Minibinder mutants against the FAS1 domain of mouse Stabilin-1

The target was the FAS1 domain of Stabilin-1 from Mus musculus.

Target sequence: YGDIIQELEANAHFSAFSQWFKNSSITLPADSRVTALVPSESAIRRLSLEDQAFWLQPKMLPELARAHFLQGAFSEEELARLNGQQVATLSATTRWQIHNISGKVWVQNATVDVPDLLATNGILHIVSQVL

Starting binder sequence: MSEEERRRREFERRRRELVVMSRILNRYFELEEVKGLRRRIVRLFNDPEAPEEAFEEAKREFWRRFREFAREGGVEDPEEEYERYRR

Co-folded model of the target and the binder:
């Protein structure tokens, strides 16, 4: 069971990202766990129409979606311990810098706003910006 | 079956229960209301060395909250709802 996928479809807070993931046609690893960095609904609404048009192209959307999954299941506390380090995504070209600034965890330019939503194959966090 | 394999299976079983509890908390409760319990659950989810008492304490608190939610009319049968998430 892809329980991250079930959580993406079941929770209204993930509605827009769930549709991006579905439309991207990417698959998650079968034998390993991931961390889903799910932009809030408001973060997605803040994208300009130009940025949405660019990323939602069939050629670009898979890479956007892959960049929102870290390799490995990281809790917020585990991310905080990675301060100053980079973490690989499912995108072969993308790694994100992790910062812990005054107890607030940042993944690249996004804060972790709602952490530690568990699934059988990983962990989901709601983040403040599209990555 | 080796002792290491037995310990791995027990940890994976525990993790599956923690996921069910997390999904129910996320579905039915305001996340800030259950912030402390959610944090304990995630720590157990990632800690194969956690003592069984820590897991049982989190499980007792989960059931206390979920049964109270059911008594308030949130779900009709909390044990049946839990099994629905397990399947």
């Amino acid at each position: 069971y892809g329980d991250i996928i079930q959580e993406l479809e079941a929770n209204a807070h993930f509605s827009a990202f769930s549709q991006w993931f579905k439309n991207s046609s990417i698959t998650l690893p079968a034998d390993s766990r991931v961390t889903a960095l799910v932009p809030s609904e408001s973060a997605i609404r803040r994208l300009s129409l130009e940025d949405q048009a660019f990323w939602l192209q069939p050629k670009m959307l898979p890479e956007l979606a892959r960049a929102h999954f870290l390799q490995g299941a990281f809790s917020e506390e585990e991310l905080a311990r990675l301060n100053g380090q980079q973490v690989a995504t499912l995108s072969a070209t993308t790694r994100w810098q992790i910062h812990n600034i005054s107890g607030k965890v940042w993944v690249q330019n996004a804060t972790v706003d709602v952490p530690d939503l568990l699934a059988t194959n990983g962990i989901l966090h709601i983040v403040s910006q599209v990555l | 079956m080796s002792e290491e394999e037995r310990r791995r299976r027990e940890f994976e079983r525990r993790r599956r229960e923690l996921v069910v509890m997390s999904r129910i908390l996320n579905r039915y409760f305001e996340l800030e209301e259950v912030k402390g319990l959610r944090r304990r659950i995630v720590r157990l989810f990632n800690d194969p060395e956690a003592p069984e008492e820590a897991f049982e304490e989190a499980k007792r608190e989960f059931w206390r909250r979920f049964r109270e939610f059911a008594r308030e009319g949130g779900v009709e049968d909390p044990e049946e709802e839990y099994e629905r998430y397990r399947r």

Nothing here was measured: the structures were computer models, and every effect on binding was predicted from their interfaces.

The first mutant changed Ser22 to Val, and the prediction was that this weakened binding. In the binder's first helix, Ser22 had rested against the target's Leu118 and hydrogen-bonded to its backbone. Valine lay against Leu117 and Leu118 but had no hydroxyl to make that bond. A few contacts formed elsewhere while others disappeared, including the hydrogen bond from binder Asn46 to target Glu78. The added nonpolar contact apparently did not cover these losses, and the starting sequence remained the working design.

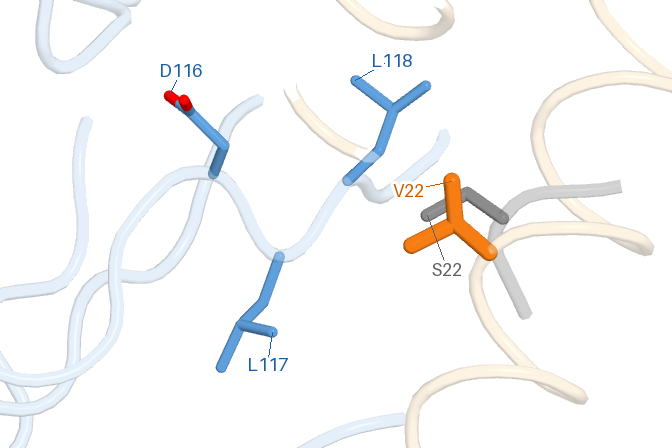
Ser22 to Val near target Asp116, Leu117 and Leu118, with the old side chain in gray, the new one in orange and target residues in blue. Dashes in these pictures mark polar contacts in a single prediction; some don't hold up in repeat predictions, and the text doesn't count them.

Relative to the working design, Val42 to Glu seemed in the models to strongly disfavor complex formation. Val42, in the second helix, had sat against the target's Asp116 and Leu118, and the mutant could not be placed on the target with confidence. A carboxylate here would probably be repelled by Asp116 and poorly solvated beside the leucine.

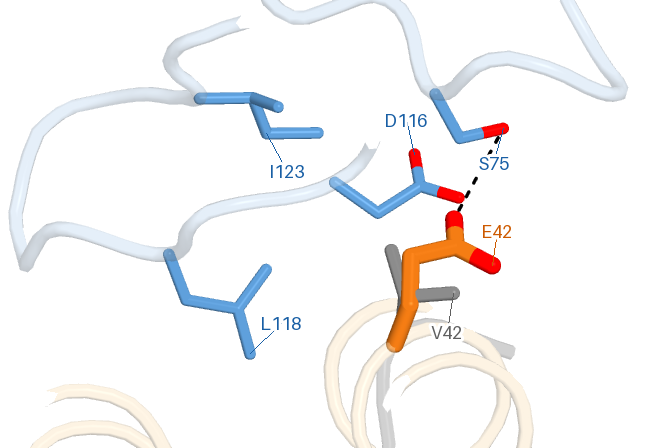
Val42 to Glu, with target Ser75, Asp116, Leu118 and Ile123.

With Arg43 to Phe, the binder ended up with much poorer predicted binding. This second-helix arginine had lain against the target's Glu77 and formed a salt bridge with it. The mutant gave no reliable complex. It had both lost a charge pair and gained a bulky ring beside an acidic residue, and this result alone could not separate the two effects.

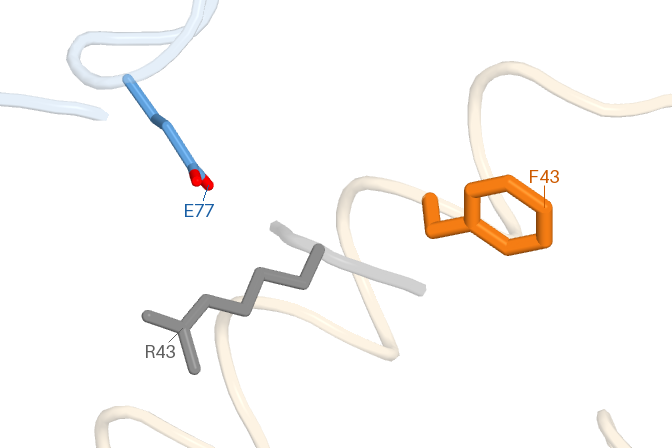
Arg43 to Phe, with target Glu77.

Given Arg23 to Thr, Arg38 to Tyr and Val42 to Phe together, the next mutant was expected to fall far short of the working design. Arg23 had formed a salt bridge with target Glu7, Arg38 had hydrogen-bonded to the backbone of target Pro115 and Asp116, and Val42 had nestled against Asp116 and Leu118. No dependable binding arrangement emerged. Lost polar interactions and crowding by the new rings were both plausible causes, but no single mutation could be blamed.

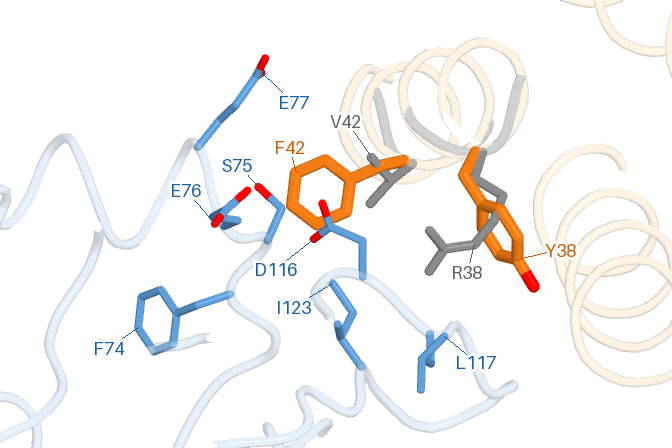
Val42 to Phe and Arg38 to Tyr laid onto the earlier design's pose, with target residues including Glu76, Glu77, Asp116 and Leu117.

As a result of Phe29 to Val, a large amount of predicted affinity was gained. The position lay in the binder loop after the first helix, and neither side chain made consistent contact with the target. Elsewhere, Asn46 picked up a hydrogen bond to the backbone of target Ala73, while Ser22 lost its bond to Leu118 and Arg23 kept its salt bridge with Glu7 but no longer packed against it. These changes did not explain the gain, though a smaller side chain may have let the loop settle differently. The mutant became the working design.

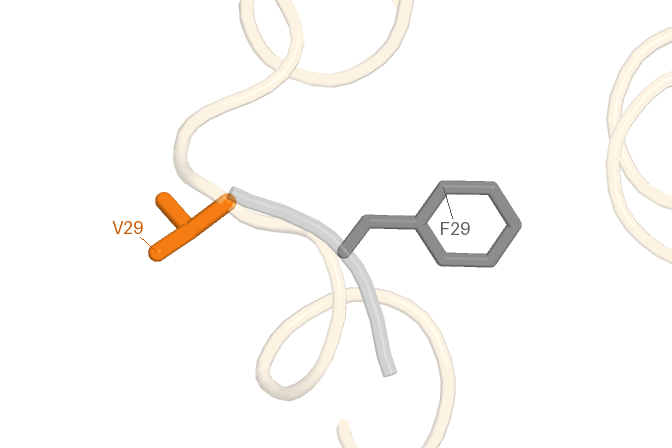
Phe29 to Val, with the old binder laid onto the new pose and no target residue near enough to draw.

Lys35 to Arg was predicted to leave binding essentially unchanged. Neither residue at this second-helix position engaged the target steadily, and the one new contact was between binder Arg38 and target Asp116. Exchanging one long, positive side chain for another evidently mattered little in this pose, and the mutation was not kept at this stage.

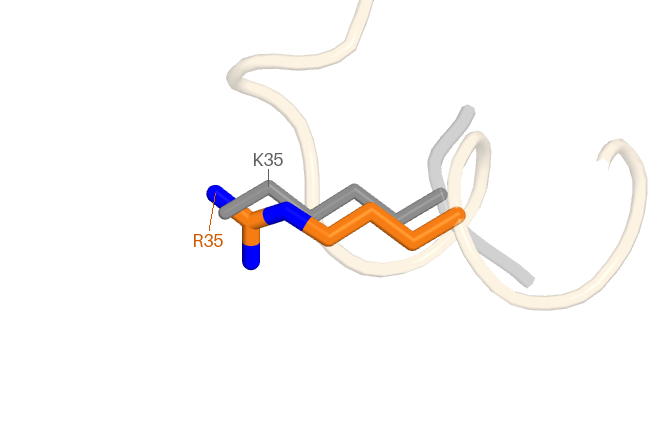
Lys35 to Arg, with no target residue near enough to draw.

Compared with the working design, Arg27 to Gln appeared to leave modelled complex formation about the same. This first-helix position had no lasting contact with the target before or after. Glutamine removed a charge but remained polar and well suited to a helix, which probably made the swap easy to tolerate. The working design stayed as it was.

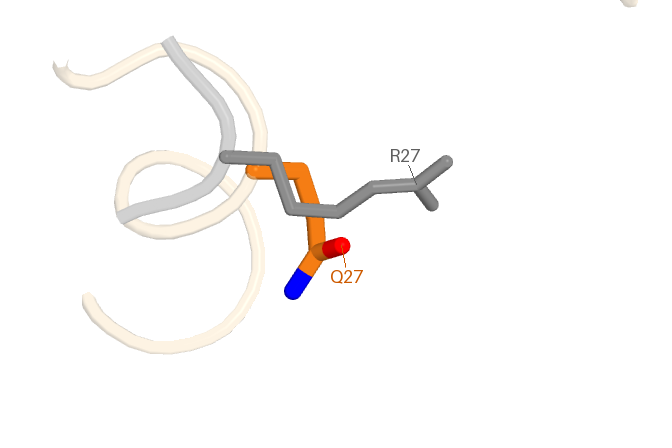
Arg27 to Gln, with no target residue within drawing range.

As for Phe45 to Leu, the binder was predicted to bind far worse. From the second helix, the phenylalanine ring had covered the target's Leu118, Gly122 and Ile123. Leucine only grazed Leu118, and the binder took up a different pose. Being hydrophobic was apparently not enough here, as the patch seemed to need the reach and flat face of the ring.

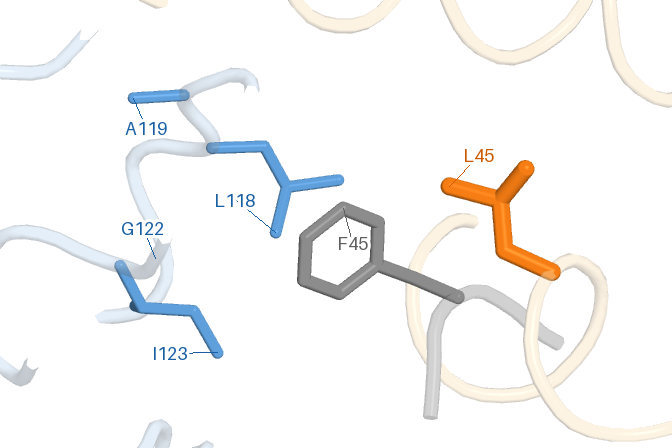
Phe45 to Leu, with target Leu118, Ala119, Gly122 and Ile123.

The mutant carrying Glu12 to Pro was expected to fall short of the working design. Neither residue held a contact with the target, so contacts offered no explanation. Position 12 lay within the first helix, however, and proline lacks the backbone NH that a helix needs. It may have bent or loosened the helix that presented Val19, Ser22 and Arg23 to the target.

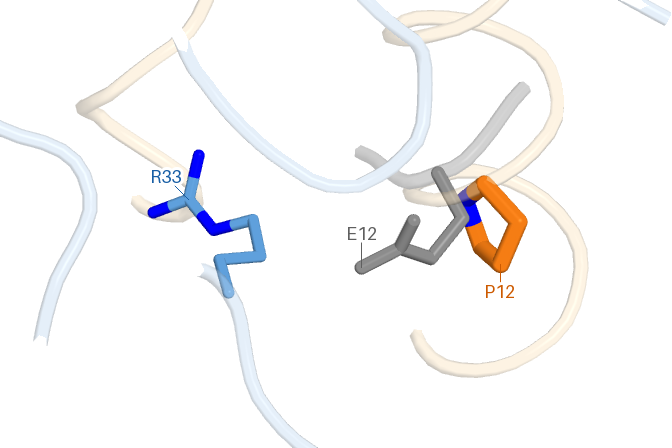
Glu12 to Pro, with target Arg33.

When Arg38 to Phe, Asn46 to Ile and Arg87 to Lys were combined, much predicted affinity was lost. Arg38 had hydrogen-bonded to the backbone of target Pro115 and Asp116. Asn46 had bonded to the backbone of target Ala73 and to Glu78, against which it also rested, while the C-terminal Arg87 had merely brushed target Tyr1. The mutant found no convincing pose. Phenylalanine and isoleucine side chains cannot make those hydrogen bonds, so they were likelier causes than the conservative terminal swap, but the effects were not separated.

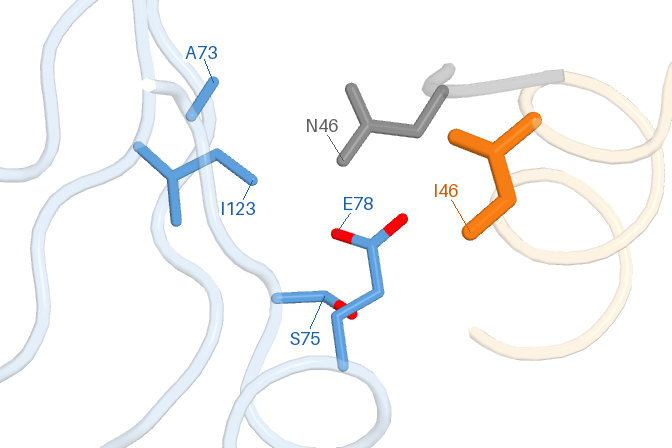
Asn46 to Ile laid onto the earlier design's pose, with target Ala73, Ser75, Glu78 and Ile123.

The models suggested that Phe11 to Tyr made no real difference to binding. Phe11, in the first helix, had no regular partner on the target, and tyrosine made only glancing contact with target Arg33. The added hydroxyl seemed too far toward the edge of the interface to matter, and it was not carried forward.

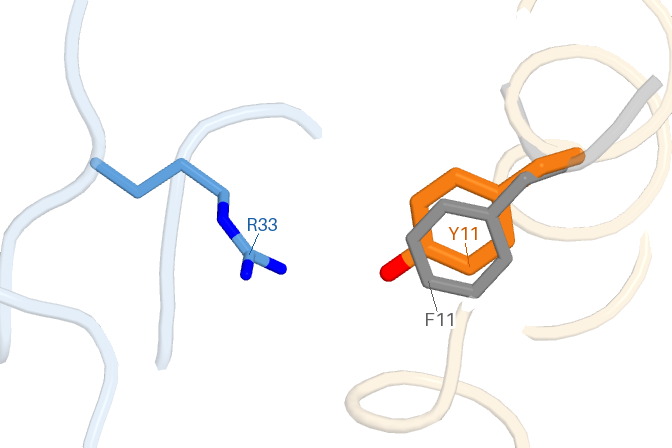
Phe11 to Tyr, with target Arg33.

Set against the working design, Arg23 to Ile was computed to strongly disfavor the complex. The salt bridge from this first-helix arginine to target Glu7 disappeared. Isoleucine leaned on target Tyr1 instead, and the backbone of binder Tyr85 formed a hydrogen bond with the backbone of Tyr1. These contacts with the end of the target chain, which may well be mobile, appeared to be a poor substitute for the charge pair.

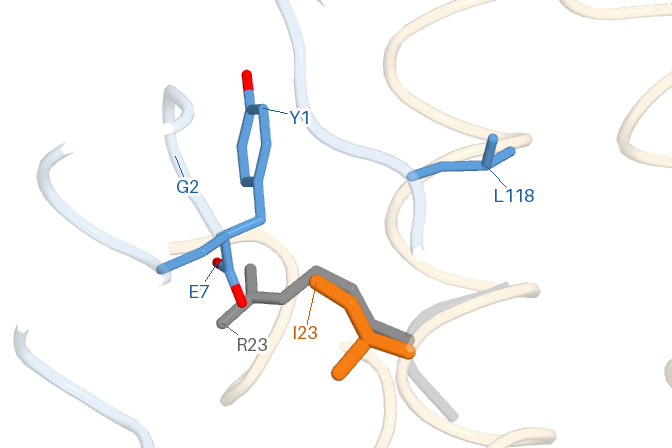
Arg23 to Ile, with target Tyr1, Gly2, Glu7 and Leu118.

With Arg27 to Gln, Val34 to Leu and Lys35 to Arg together, the binder ended up with far better predicted binding. None of these positions had been in steady contact with the target. The pose now shifted, and Arg35 formed a salt bridge with target Glu76 and lay against Pro115, although it also came near the like-charged Lys104. Gln27 lightly touched target Ala10, Asn11 and His13, while Leu34, in the second helix, still had no steady partner.

The unchanged binder residue Asn26 gained hydrogen bonds to target Glu7 and, through its own backbone, to Asn11, and came to rest on Leu117. In exchange, binder Arg15 lost a hydrogen bond to the backbone of Thr120, and binder Val19 left Leu118 and Ala119. Gln27 and Arg35 had each been neutral alone, and Leu34 was never tried alone, so the gain could have come from Leu34 or from the combination. All three were carried into the new working design.

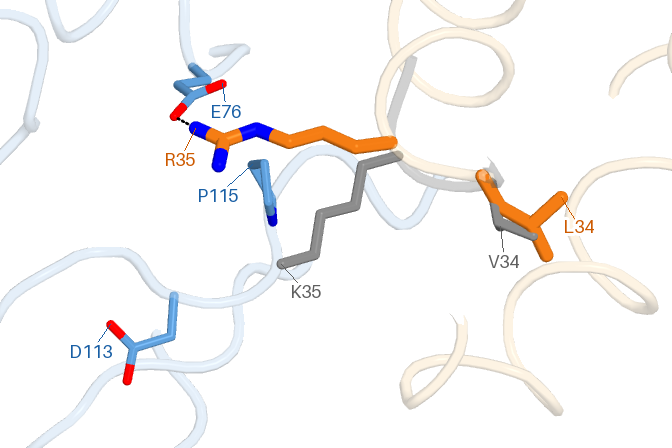
Lys35 to Arg and Val34 to Leu, with the old binder laid onto the new pose, near target Glu76, Asp113 and Pro115.

Given Arg38 to Tyr on its own, the mutant was expected to bind far less well than the working design. Arg38 had hydrogen-bonded to the backbone of target Pro115 and lain along Asp116 and Leu117. With tyrosine, no trustworthy complex was obtained. A long, flexible, positive side chain probably suited this stretch of backbone and the nearby acid better than a rigid ring, in line with both earlier mutants that had an aromatic residue here.

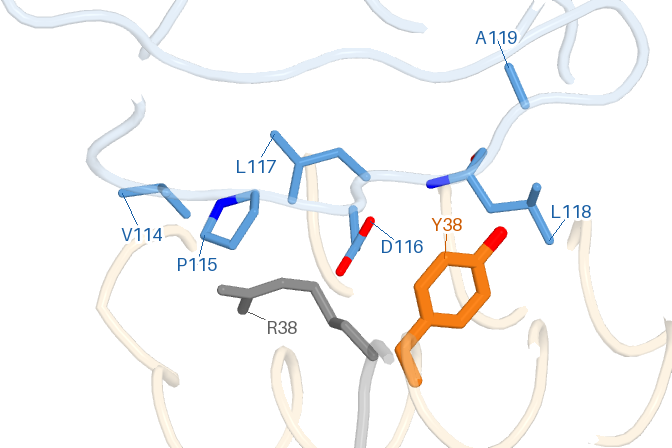
Arg38 to Tyr laid onto the earlier design's pose, with target residues including Pro115, Asp116 and Leu117.

Predicted affinity was neither gained nor lost to any clear extent with Arg43 to Ser. The salt bridge to target Glu77 vanished and serine made no stable contact in its place, so the bridge seemed dispensable in this design. The earlier loss with phenylalanine may therefore have owed more to its nonpolar bulk than to the missing charge, although it was tested in a different background. Arg43 was retained.

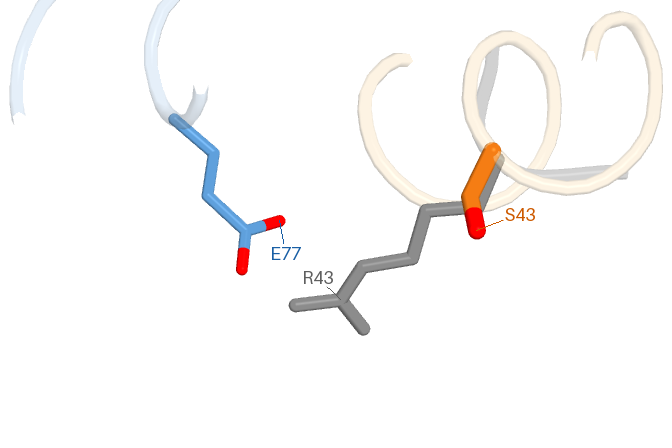
Arg43 to Ser, with target Glu77.

The prediction for Arg39 to Pro was that it greatly weakened binding. Arg39 had rested against target Glu77, and the mutant had no well-defined position on the target. Besides removing that contact, proline probably distorted the second helix right beside Arg38 and about a turn from Val42.

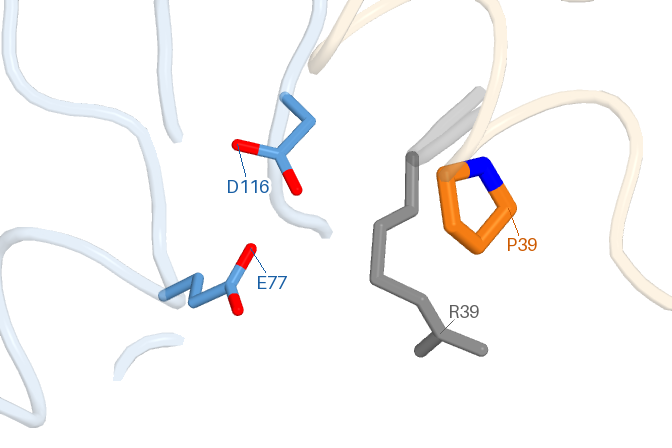
Arg39 to Pro, with target Glu77 and Asp116.

Relative to the working design, Arg23 to His, Asn26 to Ala and Arg43 to Gln together seemed to make the modelled complex far less favorable. Arg23 and Arg43 had formed salt bridges with target Glu7 and Glu77, respectively. Asn26 had hydrogen-bonded to Glu7, Asn11 and the Leu118 backbone while lying against Leu117. No reliable pose was found. Since position 43 had tolerated serine, suspicion fell on the shorter, mostly neutral histidine and on alanine, whose side chain cannot hydrogen-bond, though neither was tested alone.

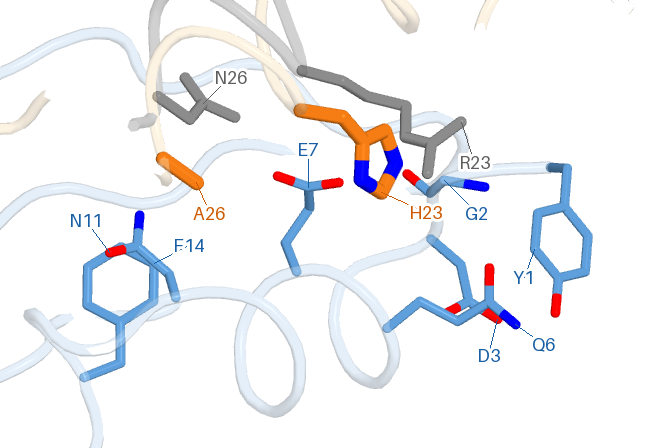
Asn26 to Ala and Arg23 to His laid onto the earlier design's pose, with target residues including Tyr1, Glu7 and Asn11.

The best design overall carried Arg27 to Gln, Phe29 to Val, Val34 to Leu and Lys35 to Arg. It was predicted to bind far better than the starting design, and its interface was modelled with confidence.

Final binder sequence: MSEEERRRREFERRRRELVVMSRILNQYVELEELRGLRRRIVRLFNDPEAPEEAFEEAKREFWRRFREFAREGGVEDPEEEYERYRR

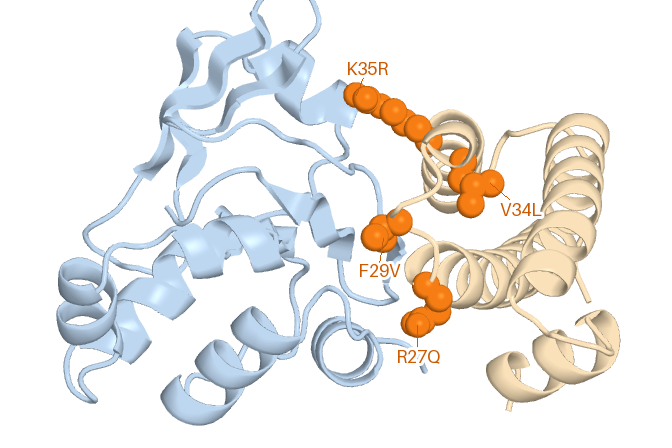
The whole final complex, with the target in pale blue, the binder in pale orange and the side chains that differ from the start as orange spheres.

The predictions favored a binder that covered the target's surface from Val114 to Thr120 with well-fitted side chains. In the final model, Val42 and the ring of Phe45 met target Leu118, as did the small, polar Ser22, while Val19 rested on Thr120. Val29, which had no steady contact when introduced, now lay against target His13, Val114, Leu117 and Ile126.

Around that core, the predictions favored polar partners for the target's acids and backbone: arginine at 23 for Glu7, and arginine at 38 along Pro115 to Leu117. Arg35 paired with target Glu76, Asn26 bonded to Glu7, Asn11 and Leu118, and Asn46 now bonded to target Arg33, though the separate value of these contacts was not established. Position 43 accepted arginine or serine. The changes to avoid, according to the models, were an acid at 42, aromatic rings at 38 or 43, leucine in place of Phe45, branched nonpolar residues at 22 or 23, and proline within either of the binding helices.